# Substitutions in a nanobody against an archaeal MoaD/ThiS protein

The target, a MoaD/ThiS family protein from a Thermoprotei archaeon: MKVNVYFYGVLKKFAGYSHIEVEVEENTSIKKLVRAVIKKINKADFAERFYDRNRDFVKPDIVVLINDKDINLLEGEKTIIKEGNKIVFIPSIHGG

The starting nanobody: EVQLVESGGGLVQAGGSLRLSCVASGIIVEDHLLAWYRQPPGNERDWVATIDGDMLVYADSVKGRFTVSRDNAKNTLYLQMNSLEPEDTATYYCWDHKNRIWGQGTLVTVSS

Here is the predicted structure of the unmutated complex.
């Protein structure tokens, strides 16, 4: 299935794109999508800003939205994504 | 302690305008990623807009109609809502991402 991923702030700069389309397996969690995004972008400076190795997820300062819903109001990093979902990553300029 | 207090909600006719305020204490609004969310009756809380420094990001459904801003001297976040539609009816919440803190909400009702 395909999902649309949008980057804002410094993530747009490091990714080299404002938006990408990512193909993943059906019933993929947002956690697994994050790993797929890192692999697709394939840039060390992007991964360094984006990914927290200790959490195996995004940095805490990064807002994660699935169809305009904050994952903290859903099932967090275990939230299942669906075909055509809009995924948004917004980093804080102040850190988390 | 951190507190966010929303105000300015009310009843407005479709096509009208309203400005919401979110007064913060315990943080400096200029230094935080802040956001507006809204919860329509019987629905989940949806993201509306984010402000962080000079970065402004809007949900597609409000782009061009809503403007987020802040007044650093009053430590206040604003949401200017124009061209209101009945589907904008919701309780509007202010959010501080760093502290994971919600305000109490302010109700906006848009009549047709």
């Amino acid at each position: 299935m395909k999902v649309n991923v949008y980057f804002y702030g410094v993530l747009k700069k490091f990714a080299g794109y404002s938006h990408i389309e990512v193909e993943v397996e059906e019933n993929t969690s947002i956690k697994k999508l994050v790993r797929a995004v890192i692999k697709k972008i394939n840039k060390a400076d992007f991964a360094e800003r984006f990914y927290d190795r200790n959490r195996d997820f995004v940095k805490p300062d990064i807002v994660v939205l699935i169809n305009d819903k904050d994952i903290n109001l859903l099932e967090g990093e275990k939230t299942i994504i669906k075909e055509g979902n809009k995924i948004v990553f917004i980093p804080s300029i102040h850190g988390g | 302690e951190v507190q966010l207090v929303e105000s300015g909600g009310g009843l407005v006719q479709a096509g009208g305008s309203l400005r919401l305020s979110c007064v913060a204490s315990g943080i400096i609004v200029e230094d935080h990623l802040l956001a507006w969310y809204r919860q329509p009756p019987g629905n989940e809380r949806d993201w509306v807009a984010t402000i962080d420094g000079d970065m402004l990001v809007y949900a597609d459904s409000v782009k061009g109609r809503f403007t987020v801003s802040r007044d650093n001297a009053k430590n206040t976040l604003y949401l200017q809502m124009n061209s209101l539609e009945p589907e904008d009816t919701a309780t509007y919440y202010c959010w501080d991402h760093k502290n994971r803190i919600w305000g109490q909400g302010t109700l906006v009702t848009v009549s047709s």

The site is a largely hydrophobic strand surface on the target (Val63, Leu65, Ile90), bordered by Tyr8, the Pro60 and Asp68 loops, helical Leu73 and the tail from Ser92 onward. The nanobody meets it with all three CDRs and much of its framework. Its Trp47 lies across the target's Leu65, Asp68 and Ile90, while its Asp46 and Asp60 form salt bridges with the target's Lys69 and Lys86.

Every structure and outcome here comes from computation, not measurement. Numbering runs sequentially along each chain rather than following an antibody scheme. Each candidate is built on and compared with the baseline, the best design up to that point.

## E30L + G53E + K98N

The nanobody's Glu30 (CDR1) hydrogen-bonds through its backbone to the target's His94, while Gly53 (CDR2) and Lys98 (CDR3) only graze the tail. The candidate ranks far worse. Glu53 gains contact with Ile93 and a hydrogen bond to His94, but Leu30 loses its bond and Asn98 finds no lasting partner. New contacts evidently need not mean a better design.

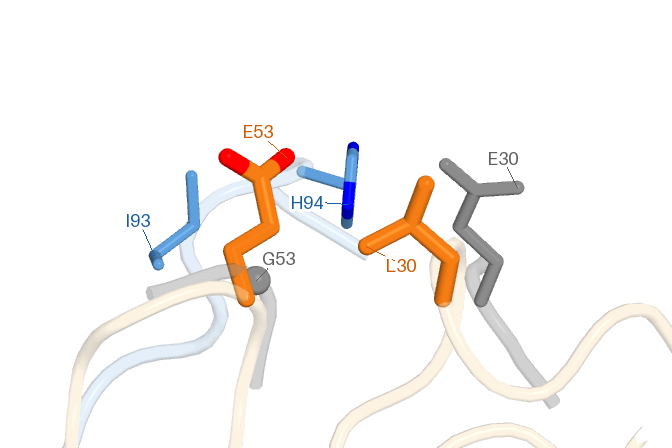
G53E and E30L beside the target's Ile93 and His94, with old side chains gray, new ones orange and target residues blue. These views use one predicted model apiece and draw its polar contacts as dashes; only those that persist from model to model count as bonds in the text.

## D31G + H32Y + H97R

Asp31 and His32 in CDR1 brush the target's His94. His97 in CDR3 rests against the target's Asp61 and Val63 and hydrogen-bonds to its Pro60 backbone. Replacing all three is predicted to diminish binding sharply, and no reliable pose emerges. His97 had the most contact to lose, making it the likeliest cause.

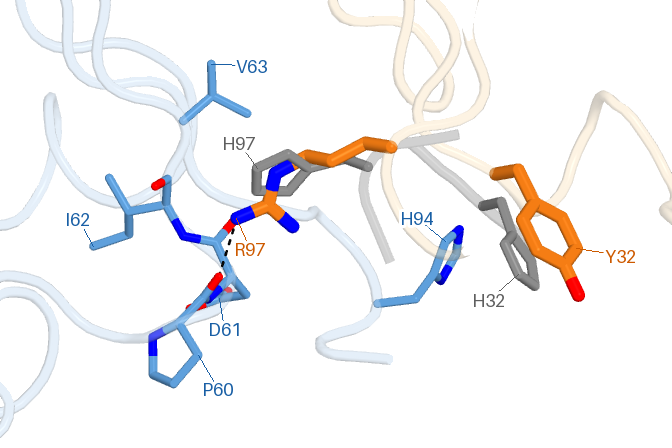
H97R and H32Y with the target's Pro60 to Val63 and His94.

## D52N + G53L + V57L

In CDR2, Asp52 hydrogen-bonds to the target's Ser92, His94 and Ile93 backbone, Gly53 skims the tail, and Val57 sits against the target's Tyr8 and Ile90. This candidate ranks far worse and cannot be placed with confidence. Even conservative substitutions alter hydrogen bonding and branching, though no single culprit is identifiable.

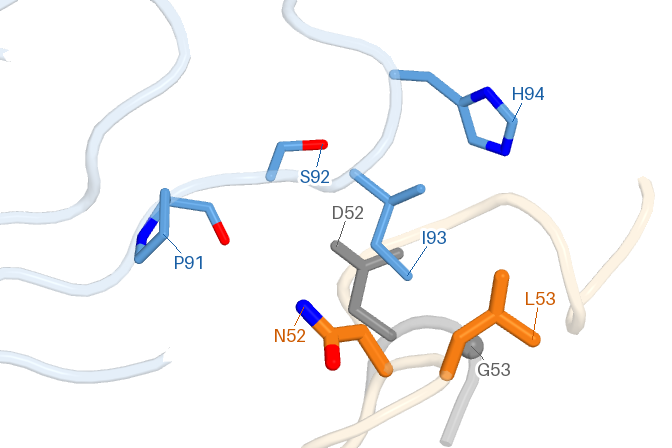
D52N and G53L along the target's Pro91 to His94.

## D31T + T50S

Asp31 lies at the edge of the target's His94, and Thr50 in CDR2 leans on its Ile90. The pair is predicted to bind more weakly. Ser50 scarcely reaches Ile90, plausibly for want of threonine's methyl group. Thr31 stays peripheral, and the nanobody's Glu30 and Asp52 lose their bonds to His94.

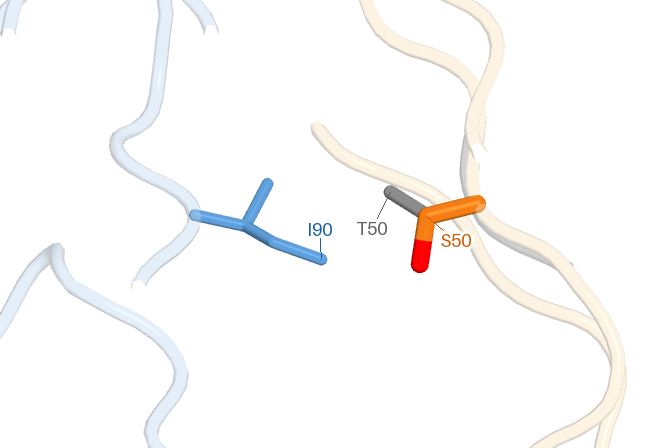
T50S next to the target's Ile90.

## E30L + H97E

Glu30 holds the target's His94 through its backbone, and His97 bonds to the target's Pro60 loop. The result ranks far worse, with no dependable pose. A carboxylate at 97 would sit near the target's Asp61 and could not donate a hydrogen bond, which may explain part of the loss.

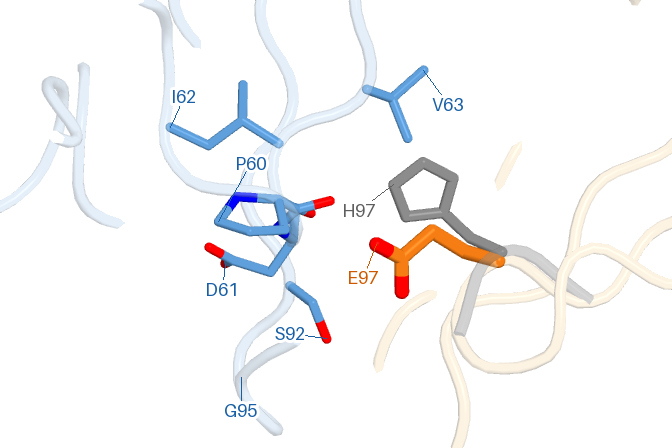
H97E overlaid on the baseline pose, near the target's Pro60 to Val63, Ser92 and Gly95.

## T50L + G53K

Thr50 contacts the target's Ile90, while Gly53 hardly meets Ile93 and His94. Much weaker binding is predicted, and the complex has no trustworthy arrangement. Leucine may be too large for threonine's space, but its effect cannot be separated from the lysine's.

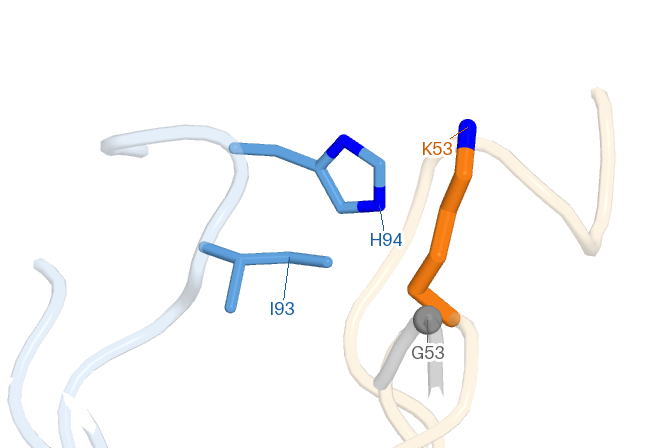
G53K beside the target's Ile93 and His94.

## G53N + A59G

Both CDR2 residues are marginal, Gly53 near the target's Ile93 and His94, and Ala59 near its Asp68. The candidate ranks worse. Asn53 settles against Ile93 and Gly59 remains marginal, but the nanobody's Trp47 leaves Ile90. Losing that central contact may outweigh the gain at the rim.

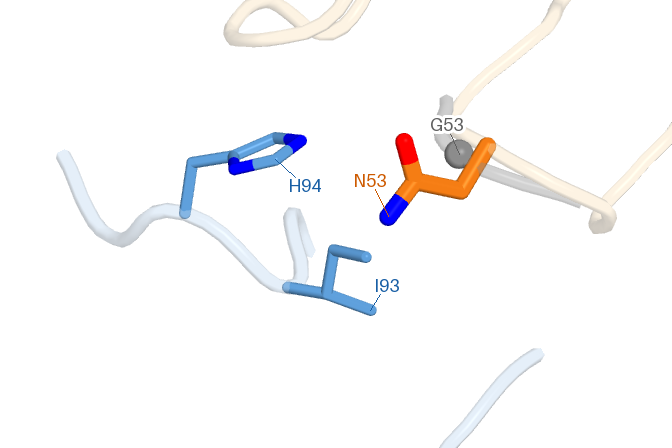
G53N with the target's Ile93 and His94.

## T50S + R100E

Thr50 rests on the target's Ile90, and Arg100 in CDR3 hydrogen-bonds to its Pro60 backbone. Together the substitutions are predicted to diminish binding greatly. Ser50 again falls short of Ile90, and Glu100, unable to donate arginine's bond, has no stable contact. The nanobody's Lys63 also ends up near the target's Lys86, a probable repulsion.

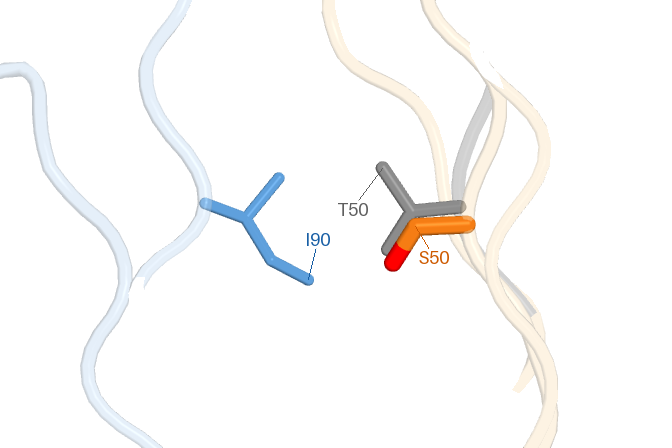
T50S and the target's Ile90.

## E30R + V57D

Glu30 makes its backbone bond to the target's His94, and Val57 covers the target's Tyr8 and Ile90. This pair ranks far worse and yields no convincing pose. Burying a charge against those largely nonpolar side chains is probably costly.

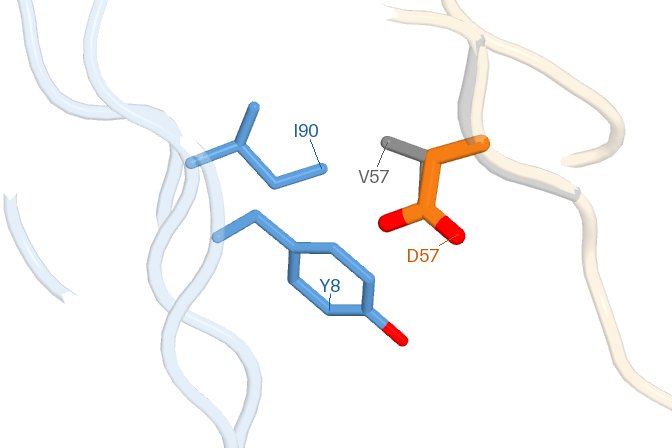
V57D superimposed on the baseline pose, by the target's Tyr8 and Ile90.

## D31Y + H32F

Asp31 and His32 touch the target's His94 only lightly. With tyrosine and phenylalanine there, the nanobody is predicted to bind far more weakly. Tyr31 does lie against His94, while Phe32 stays marginal. However, the nanobody's Glu30 and Arg100 lose their hydrogen bonds and Trp47 comes off Ile90, suggesting that the rings disturb how it sits.

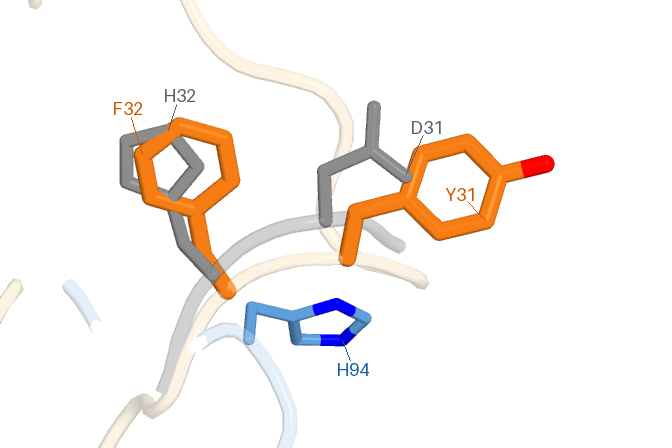
D31Y and H32F near the target's His94.

## D31G + M55R

Asp31 is barely in reach of the target's His94, and Met55 in CDR2 lies over its Ile90. The candidate ranks worse. Gly31 stays peripheral and Arg55 bonds to the target's Pro91 backbone, but neither Arg55 nor Thr50 now covers Ile90. The polar bond seems a poor trade for hydrophobic contact.

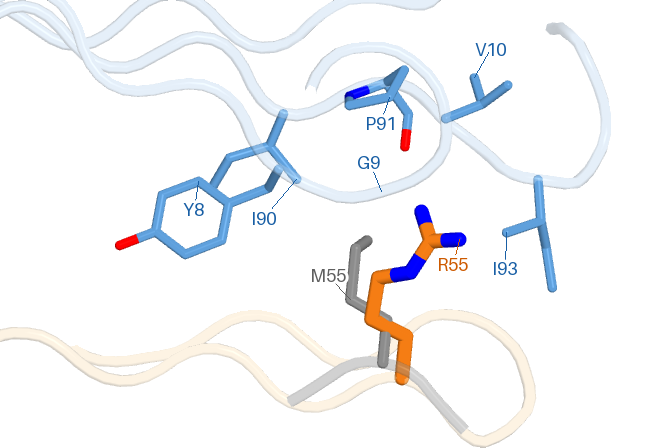
M55R among the target's Tyr8 to Val10, Ile90, Pro91 and Ile93.

## T50A + H97I + R100K

Thr50 meets the target's Ile90, while His97 and Arg100 both bond to its Pro60 backbone. The combination is predicted to diminish binding severely, leaving the pose uncertain. Isoleucine's side chain cannot hydrogen-bond, lysine is shorter than arginine and alanine covers less surface, so all three could contribute.

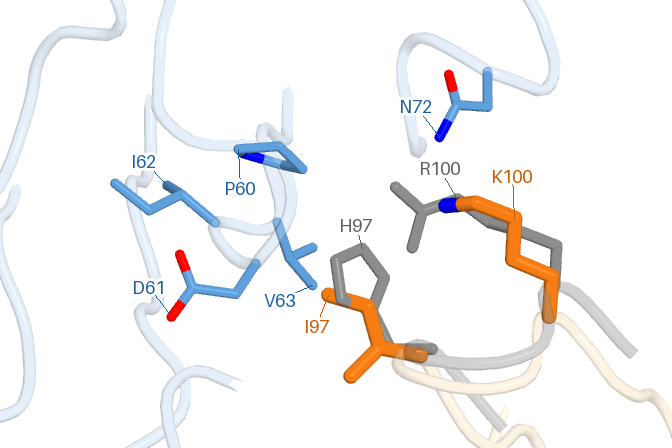
H97I and R100K with the target's Pro60 to Val63 and Asn72.

## D31E + D52Q + G53R

Asp52 hydrogen-bonds to the target's Ser92, Ile93 and His94, while Asp31 and Gly53 make only glancing contact with the tail. This candidate is predicted to bind more tightly and becomes the baseline.

Gln52 keeps the bond to the Ile93 backbone and lies along Ser92 and Ile93, giving up the other bonds. Arg53 also rests on Ile93, and Glu31 brushes the target's Gly95 and Gly96. Elsewhere, the nanobody's Ala59 and Asp60 engage the target's Asp68, while the Glu30 bond and Leu33's contact with Val63 lapse. The longer side chains may suit the tail, but asparagine and glutamate at 53 also reached Ile93 in poorer candidates, so no one substitution earns the credit.

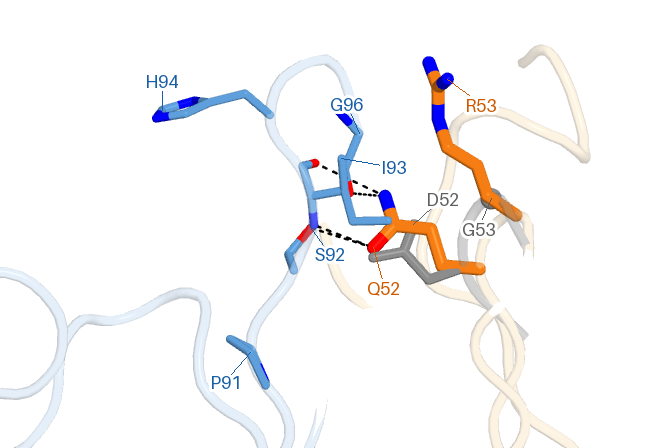
D52Q and G53R along the target's Pro91 to His94 and Gly96.

## H32Y + L33M

In the new baseline's CDR1, His32 grazes the target's Gly96, while Leu33 contacts the target's Ser92 and shares a backbone bond with Gly96. The pair ranks worse. Tyr32 has no steady partner, and Met33 lies on the target's Pro91 and Ser92 without the backbone bond. The nanobody's Thr50 also loses Ile90, so the fit may have loosened.

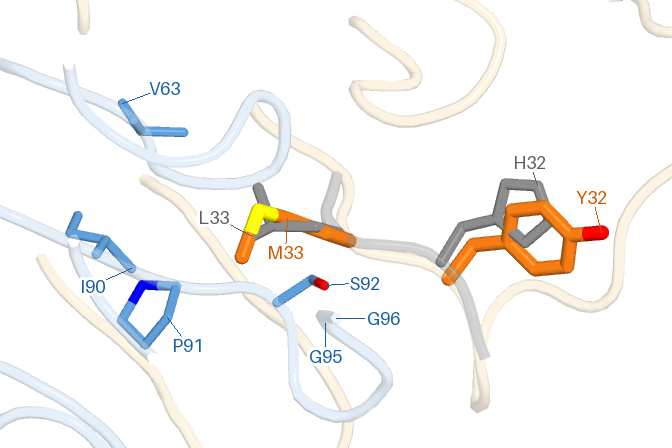
L33M and H32Y by the target's Val63, Ile90 to Ser92, Gly95 and Gly96.

## V57I + K98R

Val57 sits against the target's Tyr8 and Ile90, and Lys98 against its Gly96. These substitutions are predicted to boost binding, and both are carried forward. Ile57 keeps the same partners, whereas Arg98 makes no persistent contact. The nanobody's Leu33 regains the target's Val63, Trp102 regains Leu73, and Trp47 recovers its backbone bond to Asp68, although Ala59 and Asp60 let go of that residue. Isoleucine may fill the patch better while keeping valine's β-branching, but an indirect effect of Arg98 remains possible.

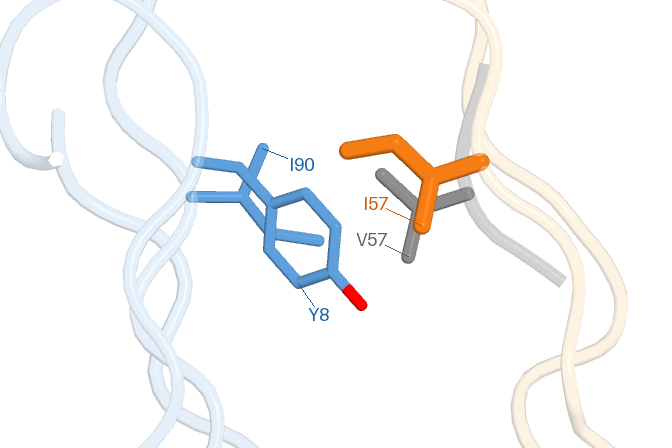
V57I against the target's Tyr8 and Ile90.

## I57V + H97N

Ile57 covers the target's Tyr8 and Ile90, and His97 still engages its Pro60, Asp61 and Val63. Weaker binding is predicted. Val57 retains both partners. Asn97 bonds instead to the target's Asp61 backbone and Ser92, without the ring's packing, and the nanobody's Trp47 loses its bond to Asp68. Either smaller side chain could account for the decline.

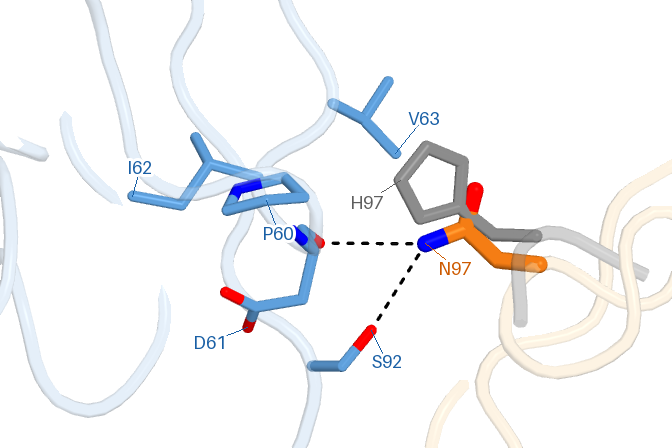
H97N with the target's Pro60 to Val63 and Ser92.

## E31R + I57M + R100I

Glu31 has no stable partner, Ile57 contacts the target's Tyr8 and Ile90, and Arg100 bonds to its Pro60 backbone. The candidate ranks far worse, and its placement is unreliable. Ile100 cannot make that bond, and flexible Met57 may fit less snugly.

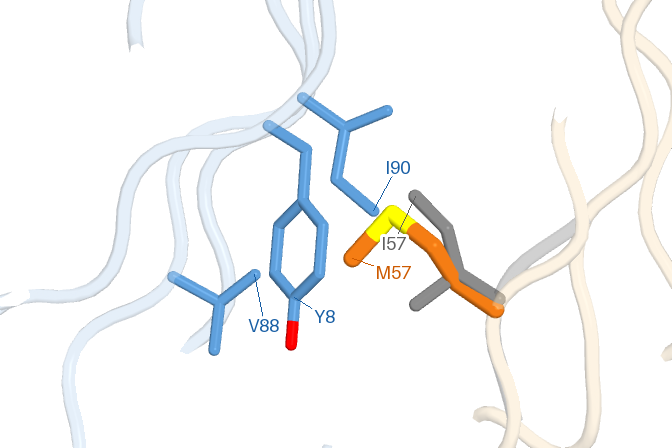
I57M laid onto the baseline pose, near the target's Tyr8, Val88 and Ile90.

## E31S + L33V + T50S

Glu31 makes no lasting contact, Leu33 spans the target's Val63 and Ser92, and Thr50 touches its Ile90. A steep drop in binding is predicted, with no well-defined pose. Trimming both 33 and 50 plausibly leaves gaps over the strand surface.

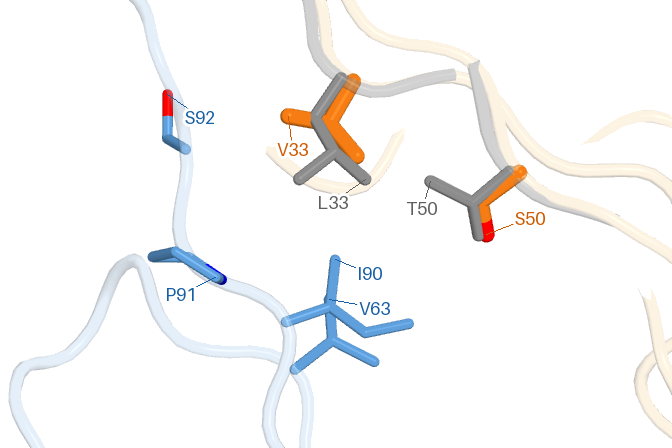
L33V and T50S facing the target's Val63 and Ile90 to Ser92.

## L33A + I57M

Leu33 lies on the target's Val63 and Ser92, and Ile57 on its Tyr8 and Ile90. This pair ranks far worse and gives no credible pose. Alanine probably cannot reach as far as leucine, and methionine lacks isoleucine's branched shape.

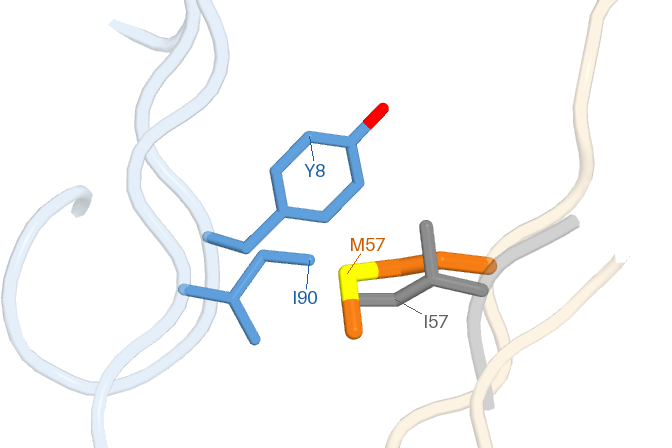
I57M beside the target's Tyr8 and Ile90.

## The final design

The best design carries D31E + D52Q + G53R + V57I + K98R. It ranks far better than the start, and its interface is predicted with confidence.

Its sequence: EVQLVESGGGLVQAGGSLRLSCVASGIIVEEHLLAWYRQPPGNERDWVATIQRDMLIYADSVKGRFTVSRDNAKNTLYLQMNSLEPEDTATYYCWDHRNRIWGQGTLVTVSS

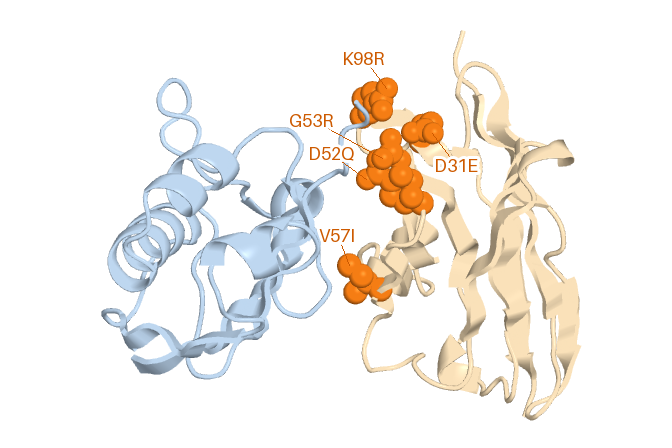
The final complex, with the target pale blue, the nanobody pale orange and side chains that differ from the start as orange spheres.

## What this target wants

Substitutions always came in groups, so preferences at single positions are inferences. The predictions favor close nonpolar cover of the target's Ile90 by the nanobody's Trp47, Thr50, Met55 and a β-branched residue at 57, best seen with isoleucine. They also favor Leu33 over the target's Val63 and Ser92, with His97 and Arg100 hydrogen-bonding to its Pro60 backbone. Every candidate that replaced residue 33, 50, 55, 97 or 100 ranked worse.

Along the target's tail, the favored combination has long polar side chains, Gln52 and Arg53, lying against Ile93 with the bond to its backbone preserved. The framework, never substituted, supplies salt bridges from Asp46 and Asp60, a hydrogen bond from Tyr37 to the target's Asp70, and cover for its Leu73 from Arg45 and Trp102.

The predictions argue against charges at 55 or 57, acids at 97 or 100, smaller side chains at 33 or 50, and tyrosine or phenylalanine at 31 or 32. They generally disfavor gaining a contact at the rim at the expense of packing around the target's Ile90.